Engineer: The target is a universal stress protein from Streptococcus phocae, with this sequence: MPQQYKRIIAAVDGSYESELAVEKAINVALRNDAELLLTHVIDAHAYSGEAVFSDYVFDRQEQETKEVLAYYEKMAQDRGLTKIKKIIDIGNPKVLLAKDIPDREQADLIMVGATGLNTFERLLIGSSSEYVLRHAKIDLLVVRDSHKTF

The starting design is a 72-residue minibinder: DALEEAEKIVKKYKKKGYVPVQLIIEDGDPGAFVLRFKNKDTGKYLNVPIFYDNDSDELLDEAFKYAKEARQ

The two are predicted to dock like this:
């Protein structure tokens, strides 16, 4: 018997596309009776050359991230989802989301907004951007805004 | 339909030593889902896109279910 998804990562980066991905992930989690892992990776490379600012800048960034994840947690709860976990990591977002976080959390689906990968116009047409995802072992749903300007 | 096309593609590339290892879905209008295969002998990857224009929760659920079944 095929297994339903059990633990779904929704990658949050503050973009409009990542919000669309979260909204879809809530519905996917409800349909699968899955745990939703609301996940943000603070990009450590933005601060690696400025050690003087690293500690208190990360603390402020972490607090702002907690507020954003709490907002999405409430959105999910209002729609009836009860299995929710919030994850904040620090590092390289693409590397952590592709491998470390899915492996650590035993996730079986990751959902991202199209801008969250920052690597493809359309992944499926060009295929060169697959290098970023080469090490991902779990299924991926890229959510794009299908309602552009009329 | 896109799932029938997916089934044909899996059968075709299985004969050539390719095993499906990942489903990637790009949601949109049109959308696409990509069956990613790895060759058992050479280790090379192959991505095969299948385009669809019906972006529904049911299609997404069926595509994910099929992809999991095809890997078993």
């Amino acid at each position: 018997m095929p297994q339903q998804y059990k633990r779904i990562i929704a990658a949050v980066d503050g973009s409009y596309e990542s919000e669309l991905a979260v909204e879809k992930a809530i519905n996917v989690a409800l349909r699968n009776d899955a745990e939703l892992l609301l996940t943000h990776v603070i990009d450590a490379h933005a601060y690696s050359g400025e050690a003087v600012f690293s500690d208190y800048v990360f603390d402020r960034q972490e607090q702002e991230t907690k507020e954003v994840l709490a907002y999405y947690e409430k959105m999910a709860q209002d729609r009836g989802l009860t299995k929710i976990k919030k994850i904040i990591d620090i590092g390289n977002p693409k590397v952590l989301l592709a491998k470390d976080i899915p492996d650590r959390e035993q996730a079986d689906l990751i959902m991202v907004g199209a801008t969250g990968l920052n690597t493809f116009e359309r992944l499926l047409i060009g295929s060169s951007s697959e290098y970023v995802l080469r090490h991902a072992k779990i299924d991926l749903l890229v959510v794009r805004d299908s309602h552009k300007t009329f | 339909d896109a799932l029938e096309e997916a089934e044909k593609i899996v059968k075709k590339y299985k004969k050539k030593g390719y095993v499906p290892v990942q489903l990637i879905i790009e949601d949109g209008d049109p959308g696409a889902f990509v069956l990613r295969f790895k060759n058992k002998d050479t280790g090379k990857y192959l991505n095969v896109p299948i385009f669809y224009d019906n972006d529904s929760d049911e299609l997404l659920d069926e595509a994910f279910k099929y992809a999991k079944e095809a890997r078993q």

Where does it sit on the target?

Analyst: Every structure and outcome here is computed, and nothing is measured. The binder's first strand pairs with a target strand, with backbone hydrogen bonds from binder L23, I25 and D27 to target L140 and V142. Along it, binder I24 rests on target L123 and L140, while binder E26 and D27 form salt bridges with target R144 and K24, respectively. The binder's second helix lies alongside. Its F64 meets target Y5, L109 and D139, its D57 and D61 pair with target R31, and its R71 pairs with target D139.

Engineer: That is our working design until something outranks it. What does the first trial, D57->E, do?

Analyst: It ranks about the same, so D57 stays. In the second helix, aspartate pairs with target R31, and the longer glutamate reaches both R31 and K24. The extra salt bridge brings no predicted advantage, perhaps because ordering a more flexible side chain offsets the attraction.

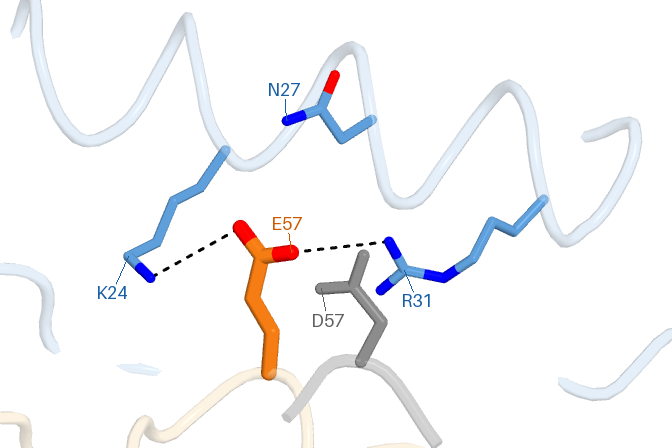
Binder D57->E near target K24, N27 and R31, with the old side chain gray, the new one orange and target residues blue. Here and below, any dashes link polar atoms that lie close in one sampled model; the text follows the consensus of the predictions, so the two can differ.

Engineer: What about K68->L, farther along that helix?

Analyst: The ranking is essentially unchanged, and the substitution is not kept. Lysine touches target Y5, whereas leucine spreads across Q3, Q4 and Y5. Meanwhile binder I24 loses target L123, so gain and loss may cancel.

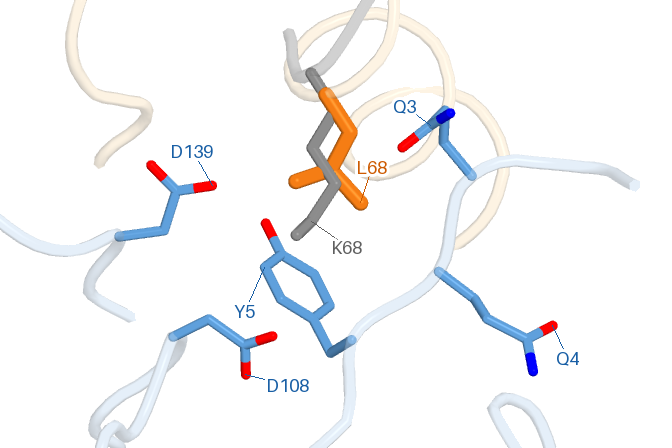
Binder K68->L beside target Q3, Q4 and Y5.

Engineer: How does I24->F/R36->W fare?

Analyst: It ranks lower. Binder I24 lies against target L123 and L140, and R36, in the second strand, hydrogen bonds to the backbone of target L133 despite the like charge of R134 nearby. The variant has no reliable placement, so its contacts are unknown. The large rings may crowd the strand pairing, but neither can be singled out.

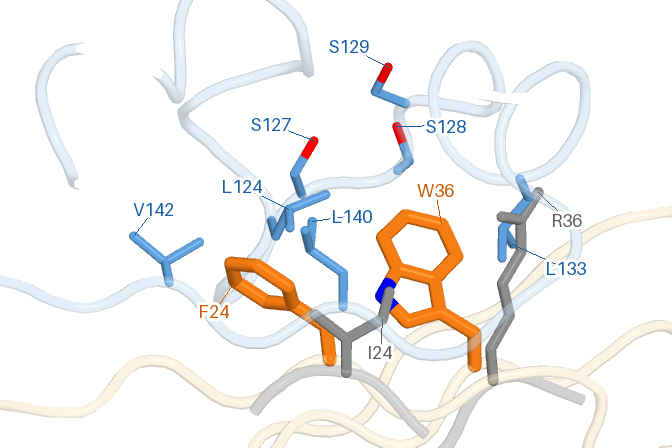
Binder I24->F/R36->W with target L124, L133, L140 and V142.

Engineer: And Q22->R/V34->I?

Analyst: This pair is predicted to destabilize the complex. In the working design, Q22 on the first strand hydrogen bonds to the backbone of target I138, and V34 on the second touches target L124. The new arrangement is too uncertain to show whether the added charge or the added bulk matters.

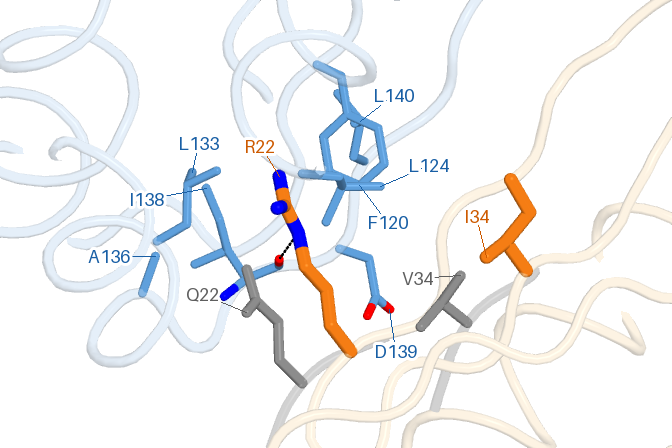
Binder Q22->R/V34->I near target L124, A136 and I138.

Engineer: What happens with E26->K/Q72->S?

Analyst: The design ranks lower, with no dependable docking. Binder E26 pairs with target R144, and lysine would put a positive charge beside that arginine. Binder Q72, at the chain's end, has no lasting contact. The charge reversal is therefore the likelier cause, although this trial does not isolate it.

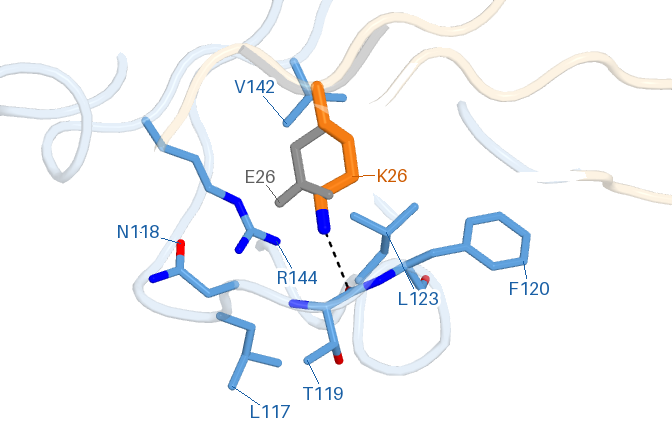
Binder E26->K with target L123, V142 and R144.

Engineer: Suppose the substitutions are L23->D/V34->A.

Analyst: They are predicted to destabilize the complex, and the binder's position becomes uncertain. Binder L23 hydrogen bonds through its backbone to target D139 and L140. Aspartate is a poor strand former and would bring negative charge near D139, while alanine offers target L124 less surface than binder V34 does. Either could contribute.

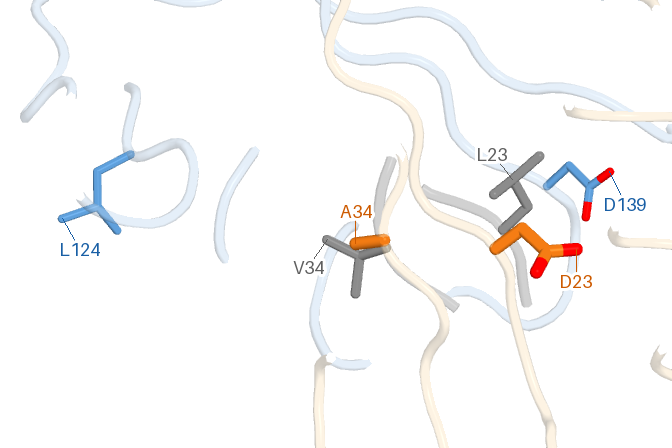
Binder L23->D/V34->A beside target L124 and D139.

Engineer: How about I24->L/D61->I?

Analyst: That ranks lower too, without a trustworthy structure to inspect. Isoleucine cannot keep the salt bridge from binder D61 to target R31. Leucine keeps binder position 24 nonpolar for target L123 and L140, but lacks the beta branching that suits strands. The two effects cannot be separated.

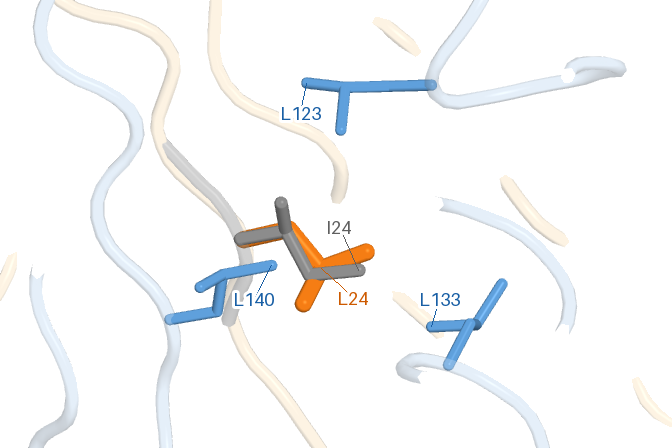
Binder I24->L among target L123, L133 and L140.

Engineer: What does I24->E do alone?

Analyst: It is predicted to destabilize the complex, and no clear binding mode emerges. Binder I24 faces target L123 and L140, so a reasonable inference is that glutamate would have to shed water there with no compensating partner for its charge.

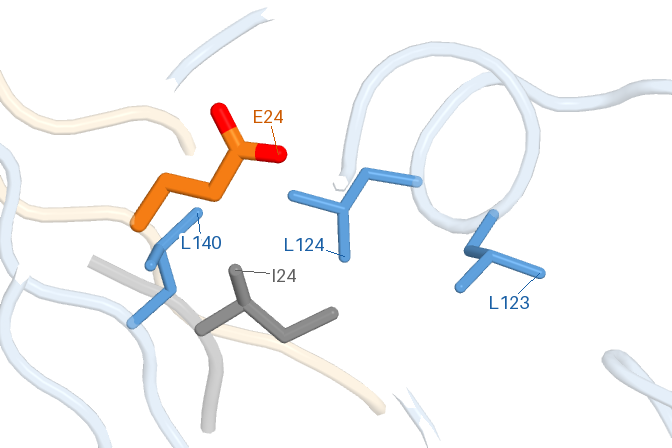
Binder I24->E near target L123, L124 and L140.

Engineer: And L23->R/D55->Y?

Analyst: It ranks lower, so the starting sequence remains the working design. Binder L23 belongs to the paired strand, while D55, in a loop, only grazes target K24. Arginine might seem a match for target D139, but the variant cannot be placed reliably. Both charged replacements of L23 accompany a drop, hinting that the binder needs a nonpolar residue there, though each comes with another substitution.

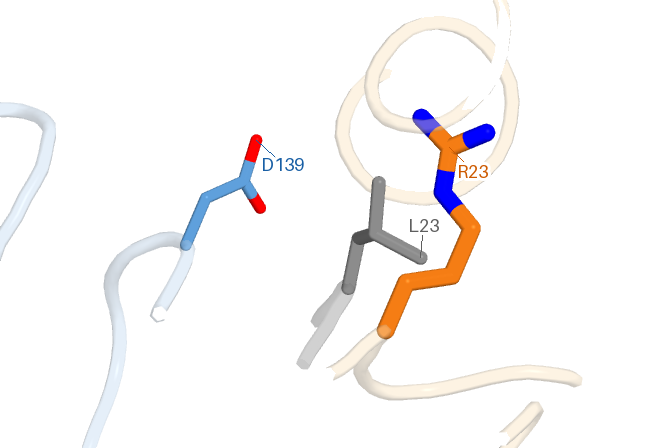
Binder L23->R beside target D139.

Engineer: What comes of E26->I?

Analyst: It ranks far higher and becomes the working design. Glutamate offers a salt bridge to target R144, whereas isoleucine nestles against L123, V142 and R144 itself. Binder P30 also gains contact with target F120 and a backbone hydrogen bond to R144, and binder D27 settles against target K24, although binder I24 loses L123. A nonpolar, beta-branched residue probably both covers this hydrophobic patch and steadies the paired strand, outweighing the lost salt bridge.

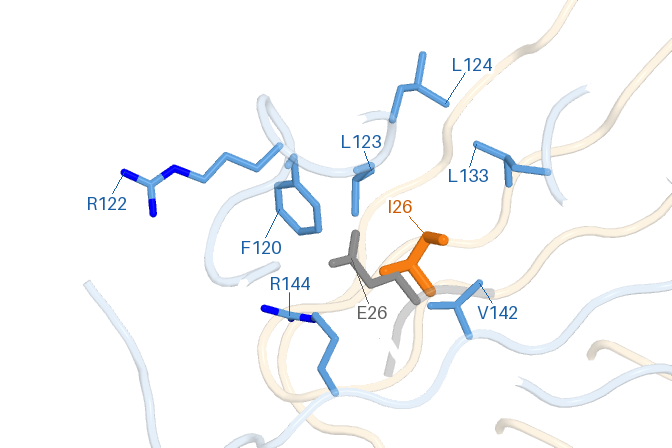
Binder E26->I with target F120, L123, V142 and R144.

Engineer: From there, what does D27->E/D29->E do?

Analyst: The pair is predicted to stabilize the complex, and both carry forward. They sit in the loop after the first strand. Binder E27 keeps the salt bridge to target K24 and the backbone pairing with V142, and now also touches L141 and V143. Binder D29 only brushes target R144, S146 and T149, and E29 has no consistent partner. Elsewhere, binder Q22 gains target K137, and binder P30 loses its hydrogen bond. The longer reach of E27 is a plausible explanation, but it is not tested alone.

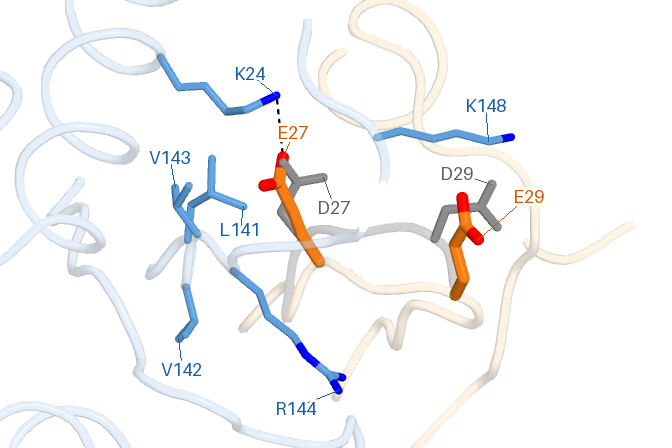
Binder D27->E/D29->E near target K24, L141, V143 and R144.

Engineer: How does Q22->R/V34->I behave on this working design?

Analyst: Again it ranks lower and is dropped. Binder Q22 hydrogen bonds to the backbone of target A136 and I138, while arginine bonds to A136 and K137 instead. Neither valine nor isoleucine at binder position 34 holds a target contact, and binder F51 loses target F120. Glutamine may simply be the better length for reaching I138, though the pairing leaves that open.

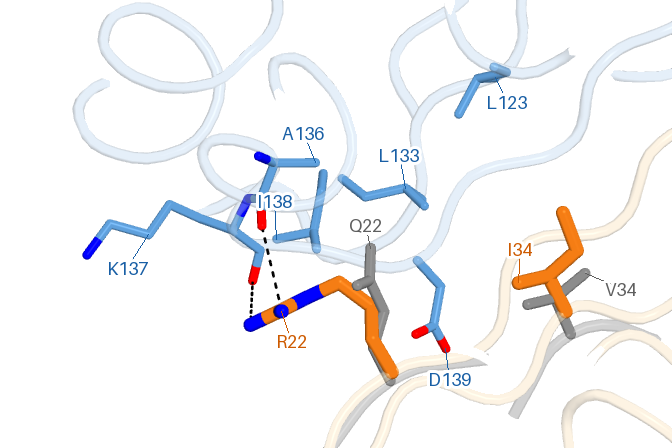
Binder Q22->R/V34->I with target A136, K137 and I138.

Engineer: What about I24->A/F64->L?

Analyst: That combination is predicted to destabilize the complex. Binder I24 now touches target L133 and L140, and alanine retains only L140. In the second helix, leucine keeps F64's contacts with target Y5 and L109 and adds a backbone hydrogen bond to Y5, but loses D139. Both side chains shrink, so this trial alone cannot assign the drop.

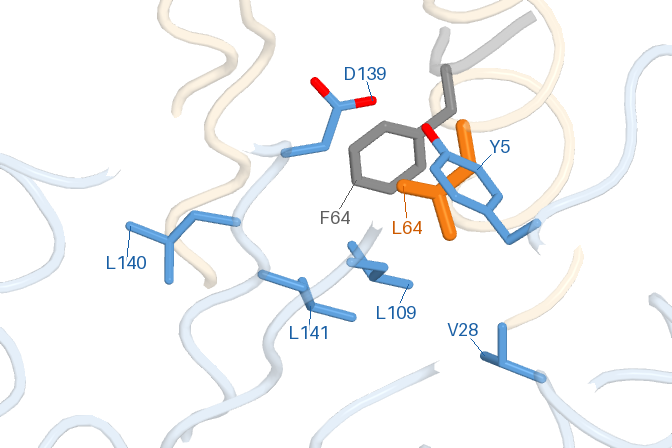
Binder F64->L among target Y5, L109, D139 and L141.

Engineer: Then what does I24->A do by itself?

Analyst: It ranks about level with the working design, which keeps I24. Alanine again gives up target L133, while binder F64 gains target L140 and L141. This points to F64->L as the liability in the previous trial, at least alongside alanine, probably because leucine fills less of the site than the ring. Binder position 24 tolerates a small nonpolar residue here.

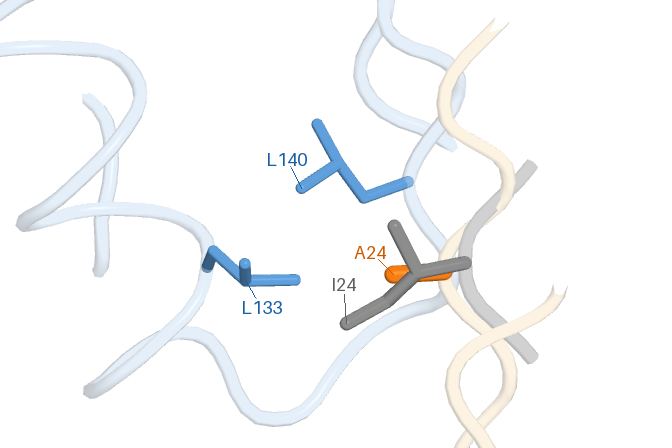
Binder I24->A beside target L133 and L140.

Engineer: How does V34->I/F51->Y come out?

Analyst: It ranks higher, and both join the working design. Binder position 34 has no persistent target contact before or after. In the third strand, F51 touches target F120, while tyrosine finds no steady partner. The contacts do not explain this gain.

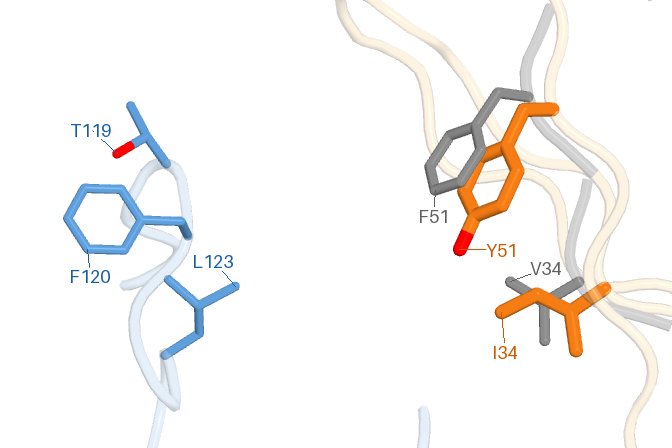
Binder V34->I/F51->Y near target T119, F120 and L123.

Engineer: And L60->I/K68->L?

Analyst: Together they are predicted to stabilize the complex, and both are kept. Binder position 60 rests on target L141 either way. Binder K68 touches target Q4 and Y5 and hydrogen bonds to the Q4 backbone; leucine gives up that bond but extends to Q3. Binder F64 gains target L141, and binder D57 switches its salt bridge from target R31 to K24. The helix may be seating differently. Since K68->L alone is neutral in the starting design, the gain could reflect I60, the combination or the changed background.

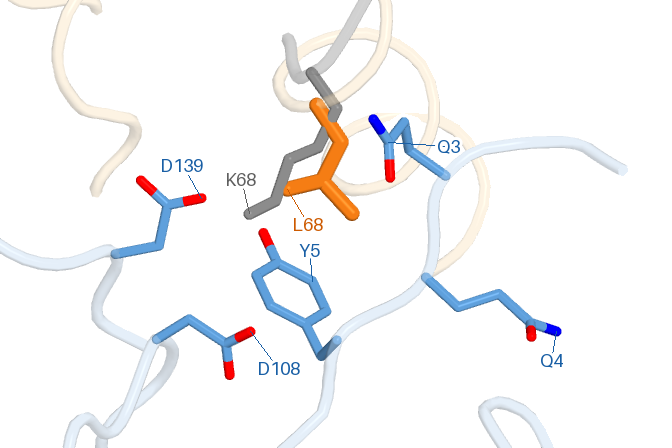
Binder K68->L with target Q3, Q4 and Y5.

Engineer: Which design ranks highest overall?

Analyst: The one carrying E26->I/D27->E/D29->E/V34->I/F51->Y/L60->I/K68->L: DALEEAEKIVKKYKKKGYVPVQLIIIEGEPGAFILRFKNKDTGKYLNVPIYYDNDSDELIDEAFKYALEARQ

It ranks far higher than the start, and its interface is predicted with confidence. In this model, binder Y51 also hydrogen bonds to target E121.

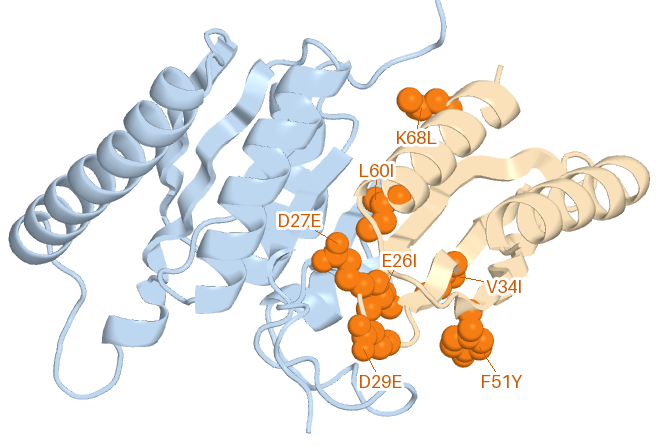
The whole final complex, with the target pale blue, the binder pale orange and side chains that differ from the start as orange spheres.

Engineer: So what does this target want from a binder?

Analyst: The predictions favor a strand that pairs with target L140 and V142 and stays nonpolar from binder position 23 through 26. The clearest preference is isoleucine over glutamate at 26, ending up against target L133 and V142. At the strand's ends, they favor glutamine at 22 for the backbone of target A136 and I138, and glutamate at 27 for target K24 and L141, though both rest on paired substitutions.

On the helix, the favored design has an aromatic F64 against target Y5 and L109, aliphatic residues at 60 and 68, and D57, D61 and R71 complementing target K24, R31 and D139. The predictions argue against a negative charge at binder position 24 and, less directly, against charges at 23, arginine at 22, lysine at 26, large rings at 24 and 36 together, or a smaller residue at 64. An extra salt bridge alone need not improve predicted binding.